The binder covers a surface of the putative molybdenum transport ATP-binding protein (photorepair protein PhrA) of Gammaproteobacteria that is made of several beta strands and the helices and loops beside them. The design is an 82-residue minibinder that lays one strand among the target's strands and rests helices alongside. All structures and binding effects described here were computed from models, and none was measured.

Target sequence: MTLFGRRRGSGETIWDIKKHIGYVSSSLHLDYRVSTTVRNVILSGYFDSIGIYQAVSDRQQKLVQQWLDILGIDKRTADVPFHSLSWGQQRLALIVRALVKHPTLLILDEPLQGLDPLNRQLIRRFVDVLISEGETQLLFVSHHAEDAPACITHRLEFVPDGDLYRYALTKIN

Starting binder sequence: GIESITVFFAKNANNKYIIEVAELYLKYMNKLQAIKESNNKEDKKKYYKEILEILAEILEIVEDYKDSKEYKEKLEKKKKKQ

Co-folded model of the target and the binder:
């Protein structure tokens, strides 16, 4: 059994097989090793897999092109290897990849970790835009409150209490 | 307290739903940390099994929410505006 594993060489993670959940973490990004294009990385989000092993519909291609336009990624850049992008743009592409299937829940675990201040601000703004208009629930994990996108509506704090947790839920907008 | 590292931020439409998911994710994070700190292969195998159980519970909660009348009504409203 392999958690986040690439033991079978597939590059799949346990979160890629959860059909209604999108997931991105800094450790997932670090282990995300593909030789394909930016376009194909995003397209692979429809299939809960690393890589594309099924036919891509015209609608799926059109929607991904709209995502690429929003990201400011022109057609030539979309067809270069994924890992030739800056680290921040790679992170954003993985977030878009997690969203193309319209998950019920998106979990972003330290999604700004390892990014310089400019890229942290940029990605925070893009997450806000990408989530604000949809019905996708967002769970955003960060040690830095200033990293939270504007679309966040609640702060949830857990404090240990013996073998259990107490929580405080605060509405923040 | 426990270093306030267990603060989560959420966009949600259902407080009970997001609290349950967040608590399970916290348990998941704790199990990952236990794996990193462990030198014992048998303990790591147990922790991985527990992680799969936690992820299965999160999936069940998400599927239940997806099947709820509240979520379906919101989704239908969104589709009509497109």
């Amino acid at each position: 059994m392999t958690l986040f594993g690439r033991r079978r060489g597939s590059g799949e993670t346990i979160w890629d097989i959860k059909k209604h959940i999108g997931y991105v973490s800094s450790s997932l990004h670090l282990d995300y090793r593909v030789s394909t294009t930016v376009r194909n990385v995003i397209l692979s989000g429809y299939f809960d897999s690393i890589g594309i092993y099924q036919a891509v519909s015209d609608r799926q291609q059109k929607l991904v092109q709209q995502w690429l336009d929003i990201l400011g990624i022109d057609k030539r850049t979309a067809d270069v290897p994924f890992h030739s992008l800056s680290w921040g743009q790679q992170r954003l592409a993985l977030i878009v990849r997690a969203l193309v299937k319209h998950p019920t829940l998106l979990i972003l675990d330290e999604p700004l970790q390892g990014l310089d201040p400019l890229n942290r601000q940029l990605i925070r703004r893009f997450v806000d835009v990408l989530i604000s208009e949809g019905e996708t629930q967002l769970l955003f994990v960060s040690h830095h409150a200033e990293d939270a996108p504007a679309c966040i509506t609640h702060r949830l704090e857990f404090v240990p209490d013996g073998d259990l947790y107490r929580y405080a839920l605060t509405k923040i907008n | 307290g426990i270093e306030s590292i267990t603060v989560f931020f959420a966009k949600n439409a259902n407080n009970k739903y997001i609290i349950e998911v967040a608590e399970l994710y916290l348990k998941y994070m704790n199990k990952l940390q236990a794996i990193k700190e462990s030198n014992n292969k048998e303990d790591k195998k147990k922790y991985y099994k527990e992680i799969l159980e936690i992820l299965a519970e999160i999936l069940e909660i998400v599927e239940d929410y997806k099947d709820s009348k509240e979520y379906k009504e919101k989704l239908e409203k969104k589709k009509k505006k497109q």

The first trial changed the binder's valine 7 to threonine and tyrosine 28 to aspartate, and predicted affinity fell sharply. Thr7, in the strand, lay against the target's Arg155 and Glu157 just as valine had, while position 28 in the first helix had no steady contact either way. The binder's Tyr25 lost its packing on target Leu139 and Val141, but neither mutation can be blamed individually.

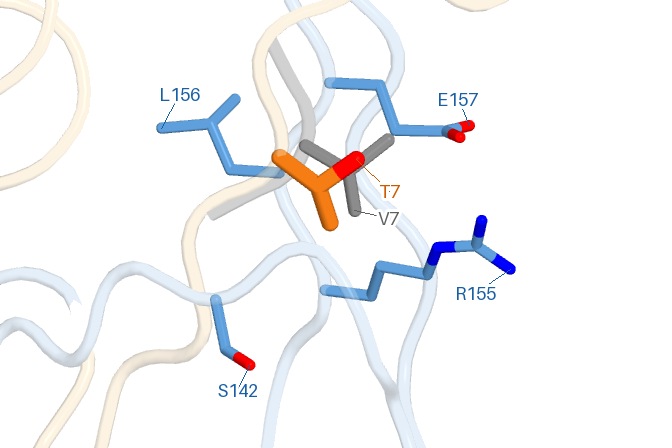
Valine 7 to threonine near target Arg155 and Glu157, with the old side chain gray, the new one orange and target residues blue. In every panel, a dashed line is a polar contact in that particular model; the text follows the consensus of the predictions, so the two can differ.

With the starting design still the best so far, tyrosine 25 to glutamate was strongly disfavored by the calculation. This first-helix tyrosine had hydrogen bonded to the target's Tyr23 and Asp109 and packed against them, Ile107, Leu139 and Val141. Glutamate kept only the Leu139 packing and brought a negative charge close to Asp109, so lost burial and repulsion probably both mattered.

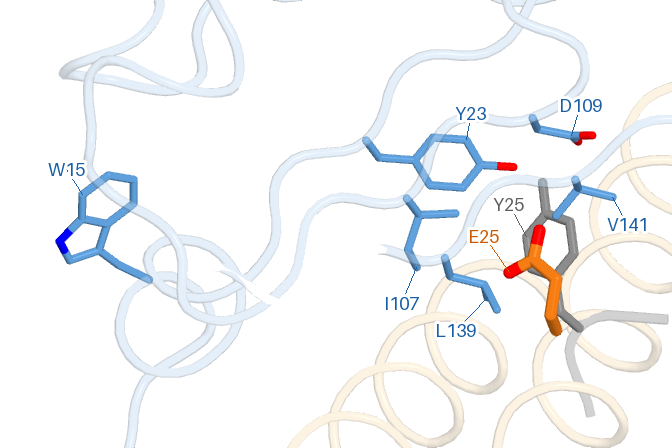
Tyrosine 25 to glutamate among target Tyr23, Ile107, Asp109, Leu139 and Val141.

Isoleucine 19 to alanine, in the same helix, was predicted to bind much worse. Isoleucine had rested on the target's Leu156 and Tyr167, whereas alanine only grazed Tyr167. A methyl group was presumably too small to cover this hydrophobic patch.

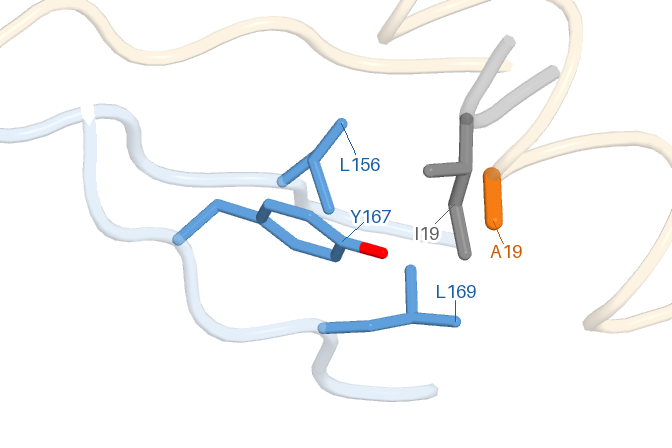
Isoleucine 19 to alanine beside target Leu156, Tyr167 and Leu169.

Leucine 59 to methionine, in the second helix, left predicted affinity about the same. The side chain traded the target's His20 for Lys18, and the pose shifted, with binder Ile5 replacing Thr6 as the backbone partner of target Phe158. The starting design stayed in place.

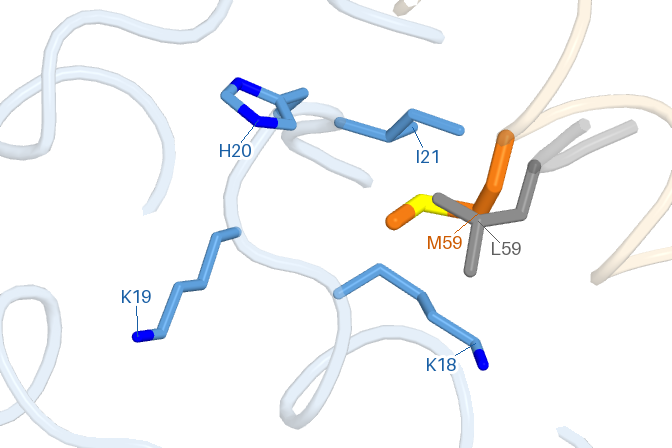
Leucine 59 to methionine near target Lys18 and His20.

Changing leucine 26 to tyrosine made predicted binding stronger. Leucine, in the first helix, had touched only the target's Phe158, while tyrosine also reached Tyr165, plausibly because a larger ring suits these aromatic neighbors. The pose shifted too: binder Ile5 paired with target Phe158, and binder Val7 left target Arg155 and Glu157 for Leu139. Similar strand pairing had appeared with Met59 without benefit, so the added aromatic contact seems the likelier explanation. This became the best design so far.

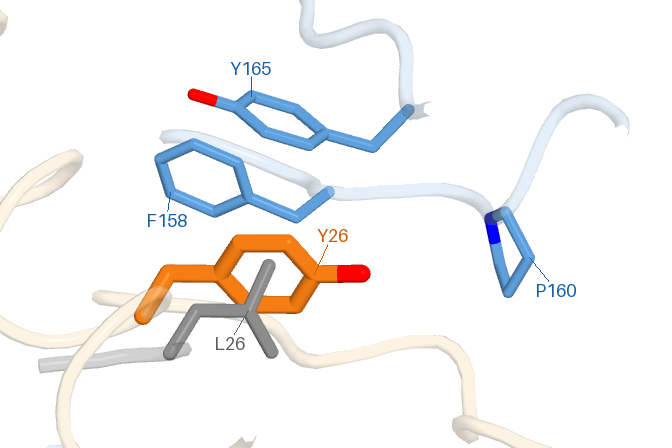
Leucine 26 to tyrosine beside target Phe158, Pro160 and Tyr165.

On that background, methionine 29 to isoleucine made no appreciable difference to predicted binding. Both side chains merely brushed the target's Asp109 from the first helix, so there was apparently little to gain or lose. Methionine was retained.

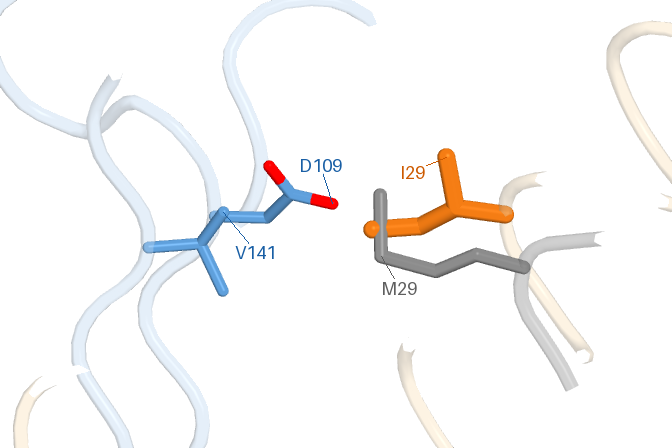
Methionine 29 to isoleucine near target Asp109 and Val141.

Isoleucine 5 to valine together with asparagine 12 to proline lowered predicted affinity greatly. Val5 preserved the strand's backbone hydrogen bonding to target Phe158 and packed against it. Asn12, in the loop after the strand, had hydrogen bonded to target Gln137, whereas proline lay against His154 instead. Proline lacks a polar side chain and restricts the backbone, which could have disturbed the loop, but this trial could not separate the mutations.

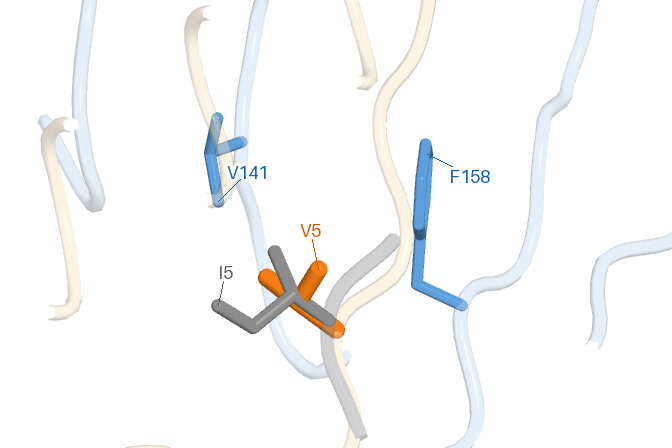
Isoleucine 5 to valine near target Val141 and Phe158.

The next trial paired asparagine 12 to aspartate with tyrosine 28 to arginine, and predicted binding was weaker. Arg28 kept the contact with target Trp15 that tyrosine made in the shifted pose, and added a salt bridge to target Glu12. Asp12, however, lost the hydrogen bond to target Gln137 and made only faint contacts. Both Asn12 replacements had broken that bond, which suggested it was useful, though neither was tested alone.

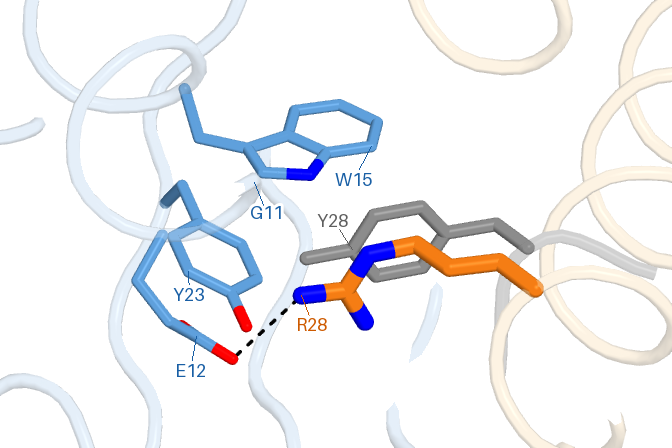
Tyrosine 28 to arginine near target Glu12, Trp15 and Tyr23.

Glutamate 3 to glycine combined with lysine 66 to glutamate was favored by the calculation. Position 3, just before the strand, had only glancing contact in either form. In the second helix, Lys66 had hardly reached the target's His20 and Thr104, but glutamate packed against and hydrogen bonded to both, as suits a carboxylate facing possible donors. The binder's Tyr71 and Lys74 also gained contacts with target Thr104 and Glu135, respectively. Glu66 offered the more visible explanation, although its effect was not isolated. Both mutations joined Tyr26 in the best design so far.

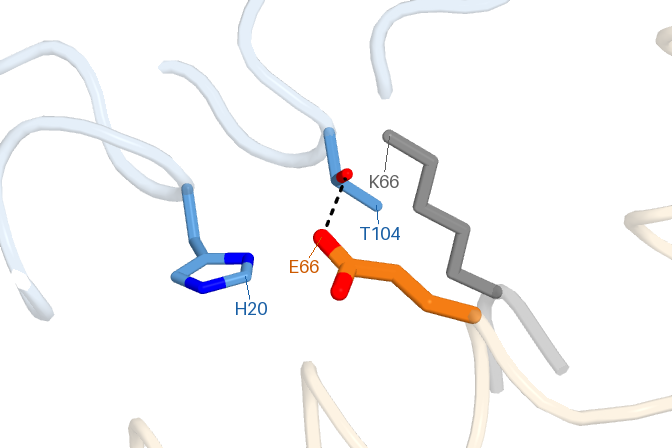
Lysine 66 to glutamate beside target His20 and Thr104.

Against this new reference, phenylalanine 8 to leucine was predicted to bind worse. In the shifted pose, this strand residue occupied a pocket formed by the target's Phe140, Ala145, Ala148, Ile152 and Arg155, which binder Phe9 had filled at the start. Leucine kept the backbone bonding to Phe140 but no longer reached Ala145, and probably filled the space less completely.

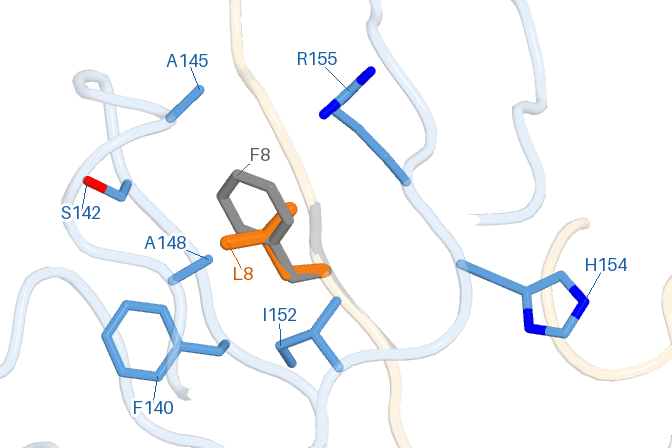
Phenylalanine 8 to leucine among target Phe140, Ala145, Ala148, Ile152 and Arg155.

Isoleucine 5 to glutamate plus isoleucine 18 to asparagine was heavily disfavored by the calculation. Ile5 had packed on target His143 while pairing with Phe158, and Ile18 in the first helix had rested on target His154. The mutant could not be placed reliably on the target, so its contacts were unknown. Making both hydrophobic side chains polar may have undermined the interface or the binder's own fold.

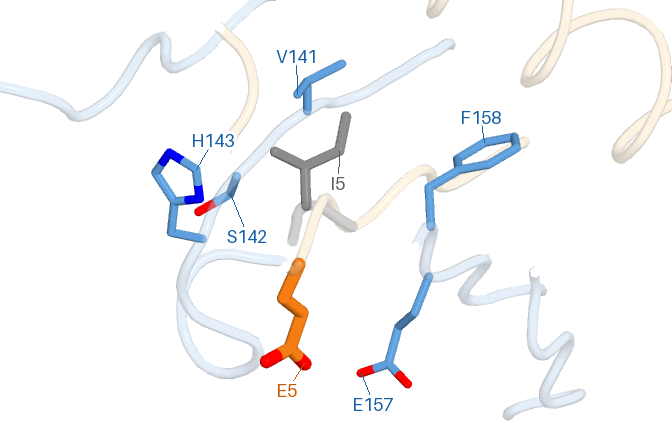
Isoleucine 5 to glutamate near target His143, Glu157 and Phe158.

With phenylalanine 8 to glutamine, predicted affinity fell. Glutamine kept the backbone pairing and gained a hydrogen bond to target Arg155, but lost the packing against Phe140 and Ala148. Taken with the leucine result, this suggested that the pocket preferred a large aromatic ring to either a smaller hydrophobe or a polar group.

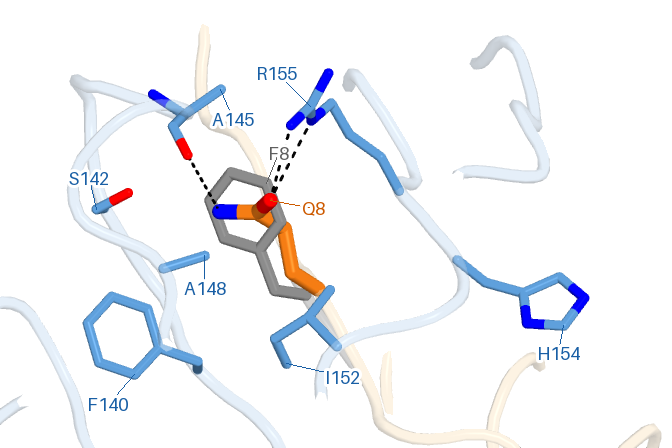
Phenylalanine 8 to glutamine among target Phe140, Ala148, Ile152 and Arg155.

Valine 7 to tryptophan along with leucine 55 to phenylalanine gave weaker predicted binding. Val7 had packed on the target's Leu139 and Phe158 and made backbone hydrogen bonds with Leu156, but tryptophan managed only light contacts. Phe55, in the second helix, settled on target Phe4, whereas leucine had only skimmed Leu3 and Ile17. The bulky indole may not have fitted between the target's strands, though the pairing of mutations leaves that uncertain.

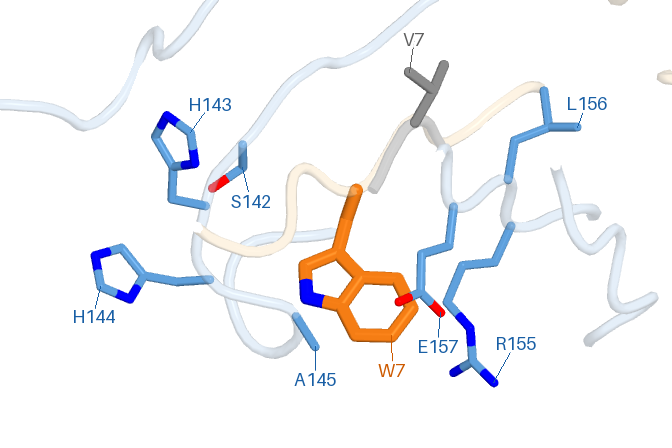
Valine 7 to tryptophan near target Arg155, Leu156 and Glu157, with the old binder laid onto the new pose.

Isoleucine 5 to valine by itself left predicted affinity essentially unchanged, and was not adopted. Valine gave up the packing on target His143 but kept the backbone pairing with Phe158. This tolerance pointed to proline 12 as the likelier cause of the earlier large loss, although the background had since changed.

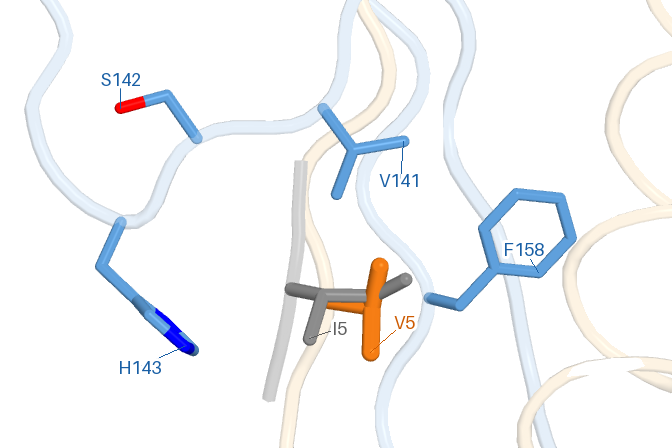
Isoleucine 5 to valine near target His143 and Phe158.

Alanine 56 to leucine was neither favored nor disfavored by the calculation. Alanine, in the second helix, had no steady target contact, while leucine reached the target's Thr13 and Ile17. The contacts do not explain why this extra packing brought no benefit, and the mutation was not kept.

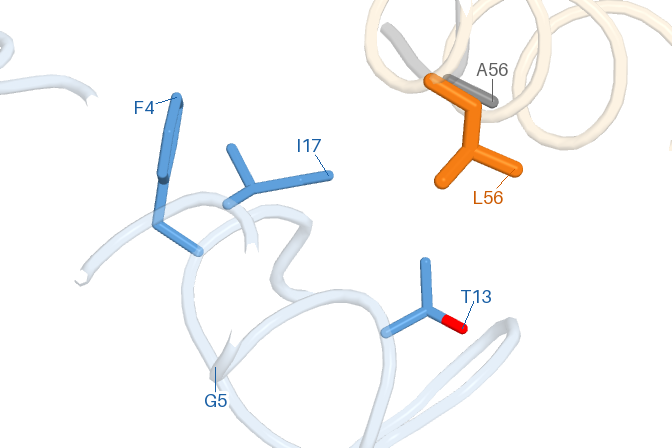
Alanine 56 to leucine near target Thr13 and Ile17.

The best design overall therefore carried glutamate 3 to glycine, leucine 26 to tyrosine and lysine 66 to glutamate. It was predicted to bind far better than the starting design, with a confidently modelled interface.

Final binder sequence: GIGSITVFFAKNANNKYIIEVAELYYKYMNKLQAIKESNNKEDKKKYYKEILEILAEILEIVEDYEDSKEYKEKLEKKKKKQ

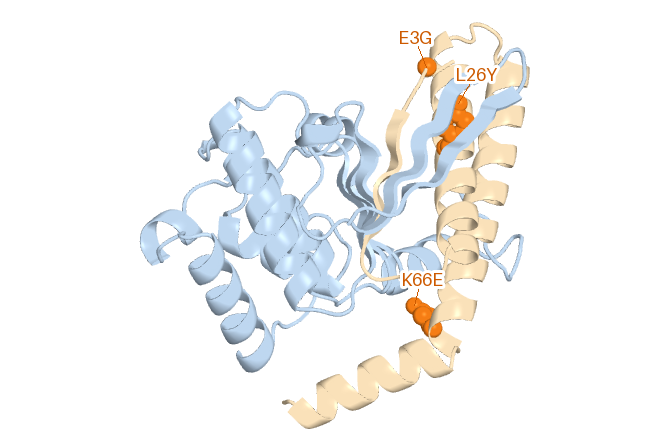
The whole final complex, with the target pale blue, the binder pale orange and side chains that differ from the start as orange spheres.

For this target, the predictions favor a binder strand, positions 5 to 10, that pairs with target backbone on both sides, around Leu138 to Ser142 and Thr153 to Phe158. It does best with phenylalanine at 8 in the pocket by target Phe140, and apparently with compact hydrophobic side chains at 5 and 7. The first helix needs a sizeable hydrophobe at 19 against target Leu156 and Tyr167, tyrosine at 25 by target Asp109, and an aromatic ring at 26 against target Phe158 and Tyr165. With less certainty, the predictions also favor binder Asn12 bonding to target Gln137, Ile18 resting on target His154, and Glu66 facing target His20 and Thr104.

The changes to avoid are shrinking positions 8 or 19, making position 8 polar, and placing an acid at 25. Proline at 12 and tryptophan at 7 are also suspect, as is making both 5 and 18 polar. The swaps tried at 29, 56 and 59 were tolerated but gave no predicted gain.